Q: The target is an HPt domain-containing protein from Paenibacillus.

Target sequence: MDQTPIKVWVDEDIAELIPGYMERRRVDLVMISEALQVEDFEKIMVIGHSMKGSGGGYGFPFISEIGRELEGHVVLKNAEGIILCRDLLEYYIRHLDILVKPSER

Starting nanobody, numbered sequentially along the chain: EVQLVESGGGLVQPGGSLTLSCAASGFSVSNYNMAWYRQAPGKKRELVAGIFREISIIYMDSVKGRFTISRDNAKNSVYLQMNSLRAEDTAVYYCARSSSMTALLRGEMDSWGQGTLVTVSS

A model of the two together, with the target as the first chain:
């Protein structure tokens, strides 16, 4: 075994929302790259803010942390830092294994 | 005072195993991103393995499948299990911490241990 999946348990009440949430994150990867090429830092800031505000609520606090760091690099117009955040998001999504747990209501 | 103290280095034959330990004081390892780096003679320091404060783990390709990073919050310690050791794994191994994920990836950590020498030789 040369890969360790990142297992995340999500509440069954929101499980049907997760595929759409993750697809938006995959679009974010492309949008960050394209925006950086034309130095549209404002667009990257909006993406970072959205990730920071939404990750924890969907059961992915790691995405919120990436969003927070992305915002910091955008403030500094730190292209290398922005690229590292995008790469970290891509790595996380690629290795993510989402499991559904019963609601505790 | 923040301190990181590595131990467990030594001389080992190719194909052998070692476990490195990093005892932390002055902070809780669960609140920081922790990583092992290594520096061979004449080479740049390179990331070996990292464990982010949320349970996510990253390895560099050259050690994936051979090395395992782990964290014991009760002992406030981080470990690096090294299996199937090769001569090119010979280096000083450093434990380090950071509050920043991207700083970890760049090797720009907040605090470093003093290092422990691993020598892989016949």
């Amino acid at each position: 075994m040369d890969q360790t999946p990142i297992k995340v348990w999500v509440d069954e009440d929101i499980a049907e929302l997760i595929p759409g949430y993750m697809e938006r994150r995959r679009v974010d990867l492309v949008m960050i790259s394209e925006a950086l090429q034309v130095e549209d830092f404002e667009k990257i800031m909006v993406i970072g803010h959205s990730m920071k505000g939404s990750g924890g609520g969907y059961g992915f606090p790691f995405i919120s942390e990436i969003g927070r760091e992305l915002e910091g690099h955008v403030v500094l117009k730190n292209a290398e830092g922005i690229i590292l955040c995008r790469d970290l998001l891509e790595y996380y999504i690629r290795h993510l294994d989402i499991l559904v747990k019963p609601s505790e209501r | 005072e923040v301190q990181l103290v590595e131990s467990g280095g030594g001389l080992v034959q190719p194909g052998g195993s070692l476990t490195l330990s990093c005892a932390a004081s002055g902070f809780s390892v669960s609140n920081y991103n922790m990583a092992w780096y290594r520096q061979a003679p004449g080479k740049k320091r390179e990331l070996v393995a990292g464990i982010f404060r949320e349970i996510s783990i990253i390895y560099m390709d050259s050690v994936k499948g051979r090395f395992t990073i782990s964290r014991d919050n009760a002992k406030n310690s981080v470990y690096l299990q090294m299996n199937s050791l090769r001569a090119e794994d010979t280096a000083v191994y450093y434990c380090a911490r950071s509050s920043s994920m991207t700083a970890l990836l760049r090797g720009e950590m907040d605090s470093w241990g003093q290092g422990t020498l691993v020598t892989v030789s016949s």

A: All structures and binding effects described here are computed predictions, not measurements.

Q: What does R106F, in the binder's CDR3, do?

A: It is predicted to destabilize the complex. R106 rests against target E80 and L84 and forms a salt bridge with E80. Phenylalanine gives no reliable pose, perhaps because it cannot pair with that charge. The starting design remains the baseline.

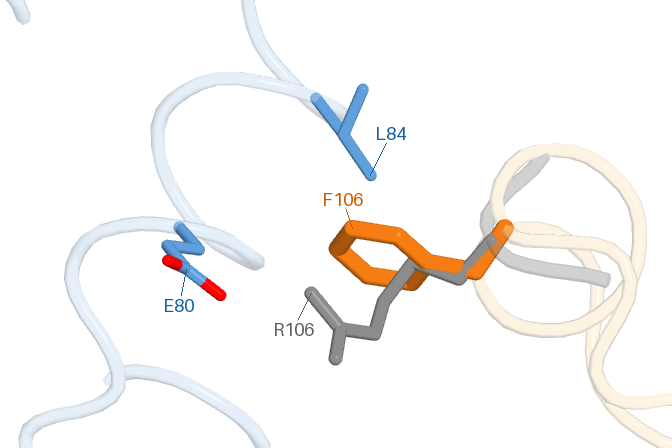
R106F beside target E80 and L84, with the old side chain gray, the new one orange and target residues blue. Each close-up shows one of several predicted models, with close polar atoms joined by dashes; some don't hold up in repeat predictions, and the text doesn't count them.

Q: And S56R, in CDR2?

A: This design is expected to be a weaker binder. The small serine lies against target F62, while the arginine design cannot be placed with confidence. A long, charged side chain probably suits this aromatic surface poorly.

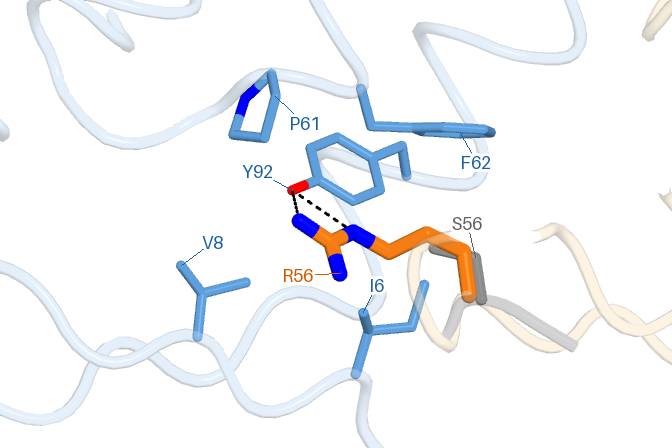
S56R with target I6, F62 and Y92.

Q: How does T102I, in CDR3, fare?

A: It is expected to reduce affinity. T102 hydrogen-bonds to target E69 and H73, adds a backbone hydrogen bond to E69, and nestles against H73 and L84. Isoleucine is larger and lacks the hydroxyl, either of which could explain why no dependable pose emerges.

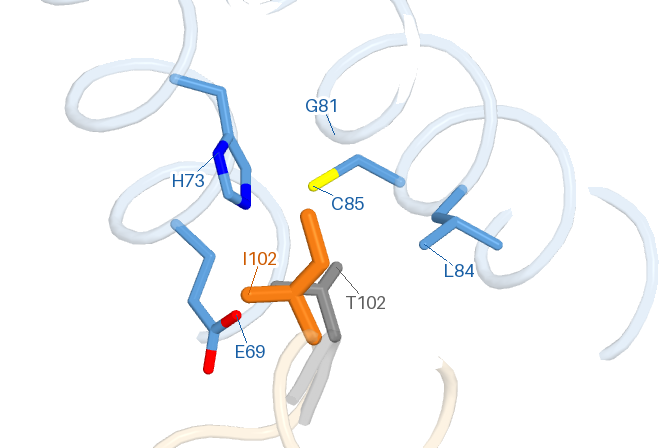
T102I laid onto the baseline pose, with target E69, H73 and L84.

Q: What about T102V?

A: That is also predicted to be harmful, and its pose is uncertain. Valine has nearly threonine's shape, with a methyl in place of the hydroxyl, which suggests that the hydrogen bonds to target E69 and H73 matter beyond simple fit.

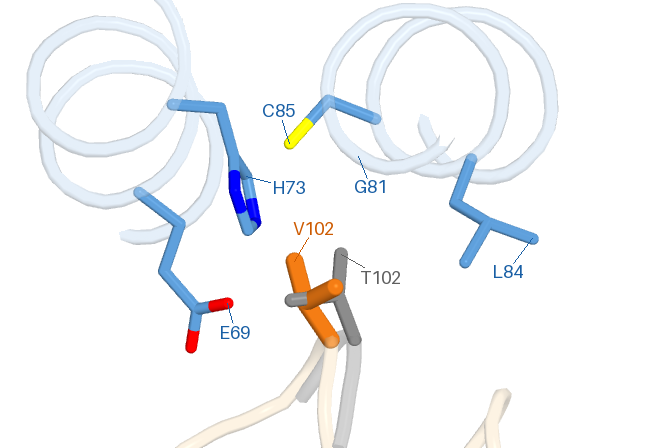
T102V laid onto the baseline pose, near target E69, H73 and L84.

Q: What happens next door with M101K?

A: It is predicted to destabilize the complex severely. M101 sits among target F62, E65, I66, E69 and L88, all in helices, with a backbone hydrogen bond to E69. Lysine yields no trustworthy pose. Despite the nearby glutamates, the site probably acts as a hydrophobic pocket where burying a charge is costly.

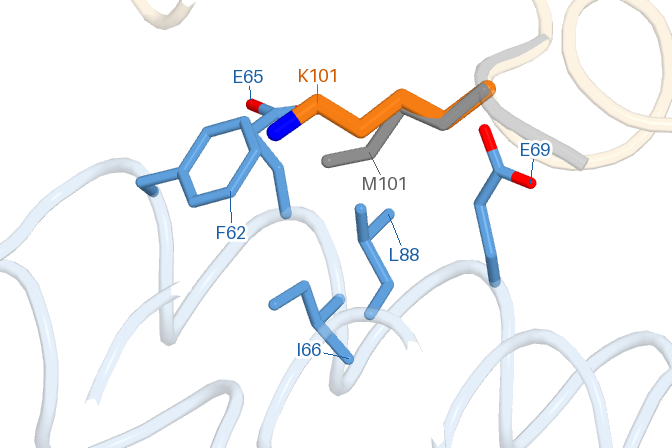
M101K laid onto the baseline pose, among target F62, E65, I66, E69 and L88.

Q: And F52M, in CDR2?

A: A much weaker binder is expected. The binder's F52 presses against target F62 and L88, and with methionine the binding mode is unresolved. A flexible chain may be a poor substitute for a flat, rigid ring, even though both are hydrophobic.

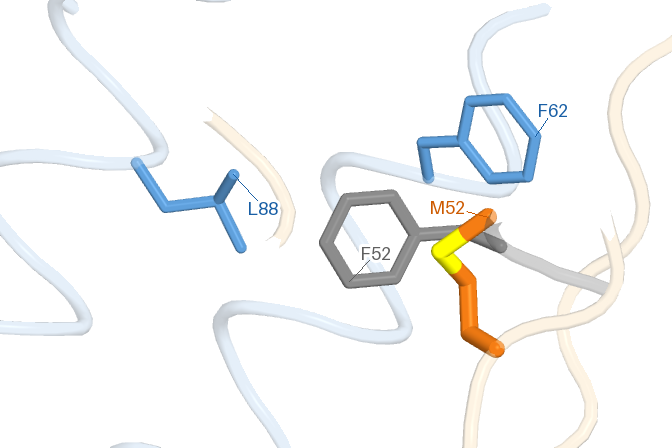
F52M with target F62 and L88.

Q: What does Y59N, also in CDR2, do?

A: It is expected to enhance affinity greatly, and this design becomes the baseline. Y59 has no consistent target contact, and N59 only grazes target Y91. Elsewhere, binder I55 gains contact with target Y92, while binder S56 loses contact with target F62. The loop may settle differently, but these contacts do not explain so large an effect.

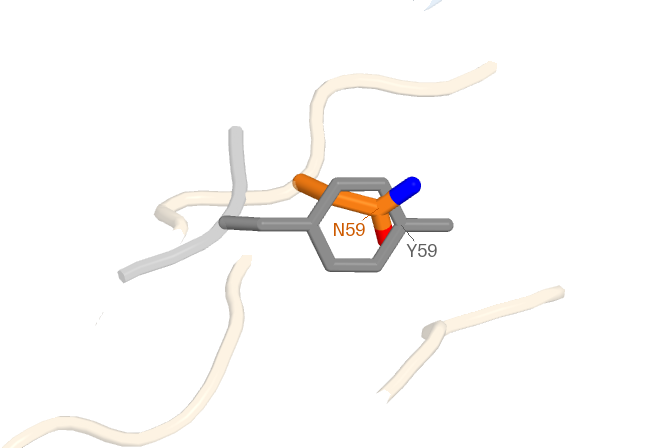
Y59N, with no target residue close enough to be drawn.

Q: With Y59N in place, how does T102V fare?

A: It is predicted to be highly damaging. Valine again gives no reliable pose, so the threonine's hydrogen bonds to target E69 and H73 appear important in this background too.

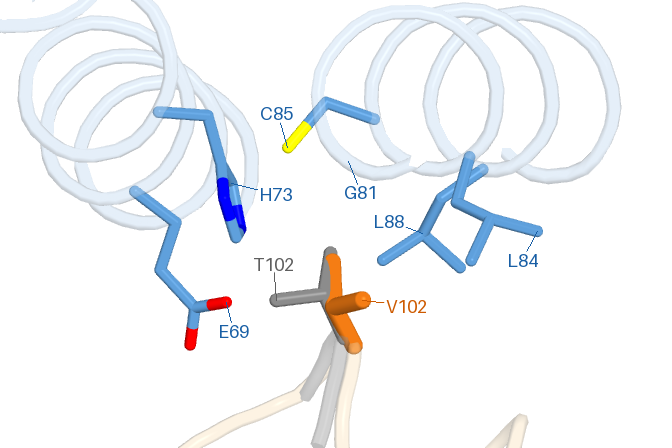
T102V with target E69, H73, L84 and L88.

Q: And T102Y?

A: This is expected to reduce affinity sharply, with no convincing pose. Tyrosine has a hydroxyl, but carries it at the end of a bulky ring, probably too far out to reproduce threonine's bonds to target E69 and H73.

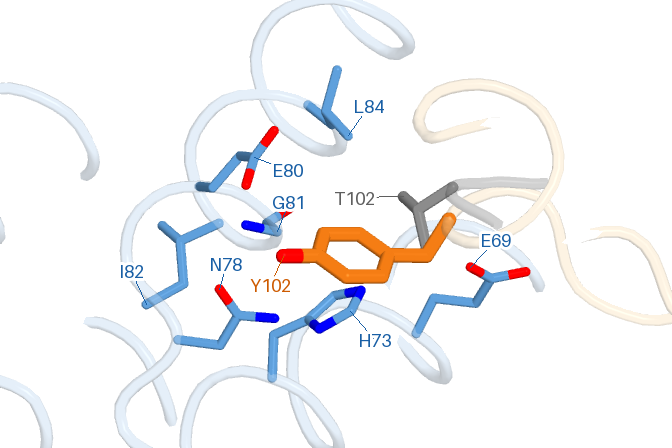
T102Y laid onto the baseline pose, with target E69, H73, G81 and L84.

Q: What about M101F?

A: The mutation is predicted to be very harmful. Methionine can bend to fit between target F62, I66 and L88, whereas the phenylalanine design has no well-defined placement. Hydrophobicity alone seems insufficient, and a rigid ring may not match the space.

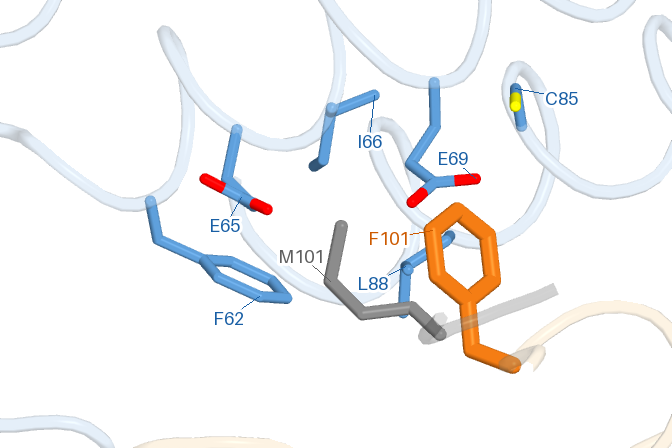
M101F among target F62, I66, E69 and L88.

Q: How does F52L compare with the baseline?

A: It is expected to be a far weaker binder. No dependable pose shows leucine taking over the contacts with target F62 and L88. Together with F52M, this suggests that the position benefits from a broad aromatic face.

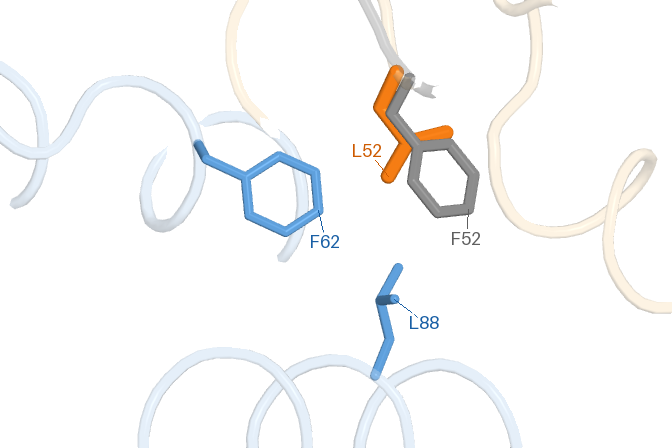
F52L beside target F62 and L88.

Q: What does R106G do?

A: It is predicted to be damaging. In this baseline R106 leans on target E80 and L84, while glycine only brushes L84. The pose shifts: binder I57 gains packing against target Y91, binder T102 meets target C85, and binder R53 is no longer near the like-charged target R68. These changes apparently do not make up for losing the long side chain.

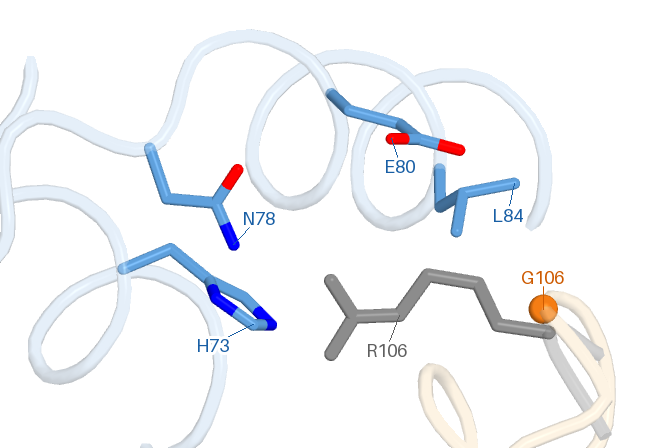
R106G with target H73, N78, E80 and L84.

Q: And M101H?

A: A large destabilization of the complex is predicted, and the pose is uncertain. Histidine is both rigid and polar, so it probably sits poorly where methionine meets target F62, I66 and L88.

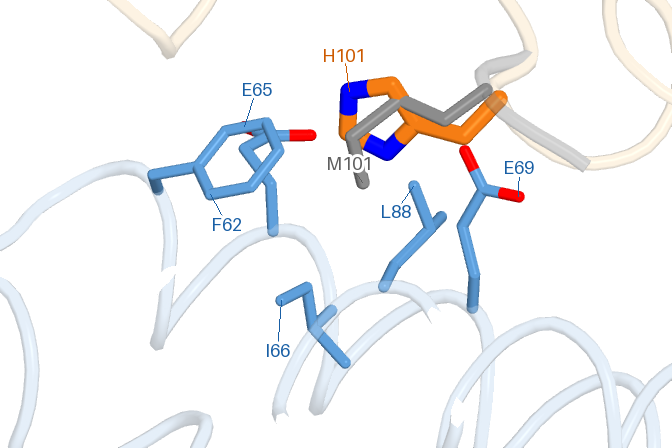
M101H laid onto the baseline pose, with target F62, I66, E69 and L88.

Q: What about M101L?

A: It is expected to reduce affinity, though less drastically than the other mutations here. Leucine keeps the contacts with target F62, E65, I66, E69 and L88, including the backbone hydrogen bond, and binder R53 no longer lies near target R68. The contacts do not explain the loss; branched leucine may simply fill the pocket less snugly.

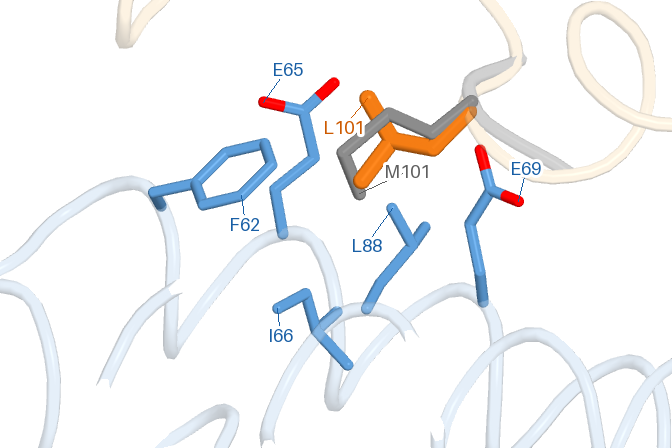
M101L among target F62, E65, I66, E69 and L88.

Q: How does T102Q fare?

A: It is predicted to be strongly harmful, with no reliable placement. Glutamine can form hydrogen bonds, but its amide lies farther from the backbone than threonine's hydroxyl and may miss the geometry offered by target E69 and H73.

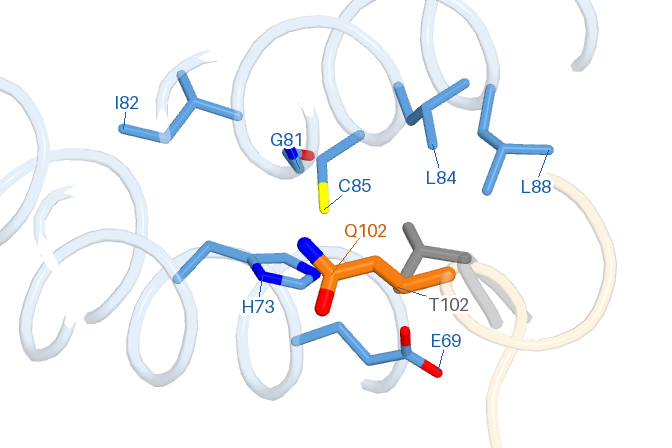
T102Q laid onto the baseline pose, with target E69, H73 and L84.

Q: What does S56V do?

A: It is predicted to stabilize the complex, and it joins Y59N in the baseline. S56 has no persistent target contact in the Y59N design, whereas valine packs against target I6, F62 and Y92. Binder I55 gives up its own contacts with F62 and Y92. A compact hydrophobic side chain plausibly suits this nonpolar patch better than serine or arginine.

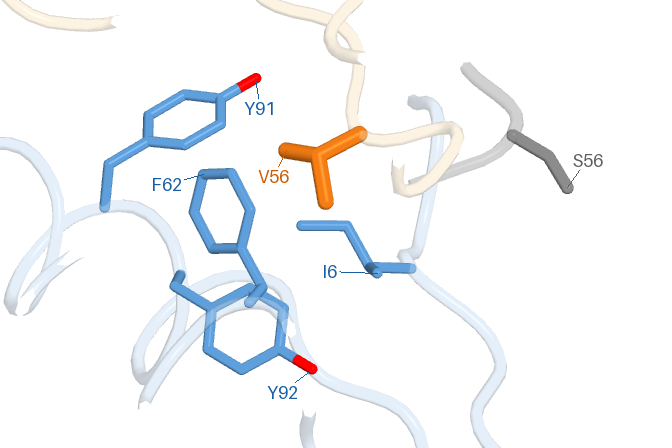
S56V, with the old binder laid onto the new pose, beside target I6, F62, Y91 and Y92.

Q: And A103N, in CDR3?

A: This mutation is predicted to be advantageous and is carried into the baseline. Neither alanine nor asparagine touches the target consistently, so contacts offer no explanation. An effect on the loop's shape is possible, but that is conjecture.

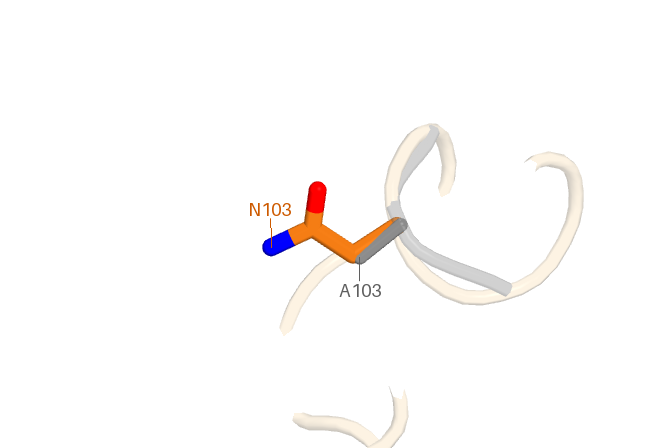
A103N, with no target residue near enough to be drawn.

Q: What happens with T102R?

A: The design is expected to be a much weaker binder, and its pose is unresolved. Arginine could in principle pair with target E69, but it is probably too long for the spot that threonine occupies beside target H73 and L84.

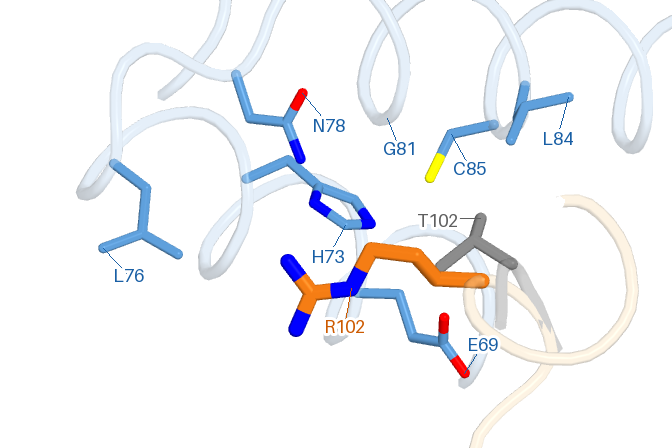
T102R laid onto the baseline pose, with target E69, H73, L76 and L84.

Q: Which design is best overall?

A: The one combining S56V, Y59N and A103N. It is expected to be a far stronger binder than the starting design, and its interface is predicted with confidence.

Its sequence: EVQLVESGGGLVQPGGSLTLSCAASGFSVSNYNMAWYRQAPGKKRELVAGIFREIVIINMDSVKGRFTISRDNAKNSVYLQMNSLRAEDTAVYYCARSSSMTNLLRGEMDSWGQGTLVTVSS

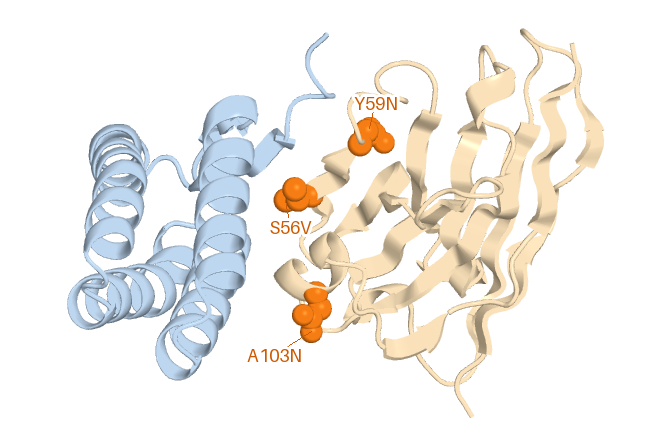
The whole final complex, with the target pale blue, the binder pale orange and the side chains from S56V, Y59N and A103N as orange spheres.

Q: What does this target want from a binder?

A: The predictions favor a CDR3 closely fitted to the target's helices. Binder position 101 does best with flexible, hydrophobic methionine among target F62, I66 and L88, and position 102 with threonine, small and able to hydrogen-bond to target E69 and H73. Position 106 prefers arginine, which reaches target L84 and can pair with E80. Binder S100 and L105 add a hydrogen bond and packing, though neither is varied here.

In CDR2, the predictions favor aromatic F52 against target F62 and L88, and compact, hydrophobic V56 against target I6, F62 and Y92, while the unvaried binder I57 and I58 engage target Y91. Asparagine is favored at binder positions 59 and 103, for reasons that direct contacts do not reveal.

They argue against charge, rings or branching at binder position 101, removing the hydroxyl or adding bulk at 102, aliphatic replacements at 52, arginine at 56, and exchanging R106 for phenylalanine or glycine.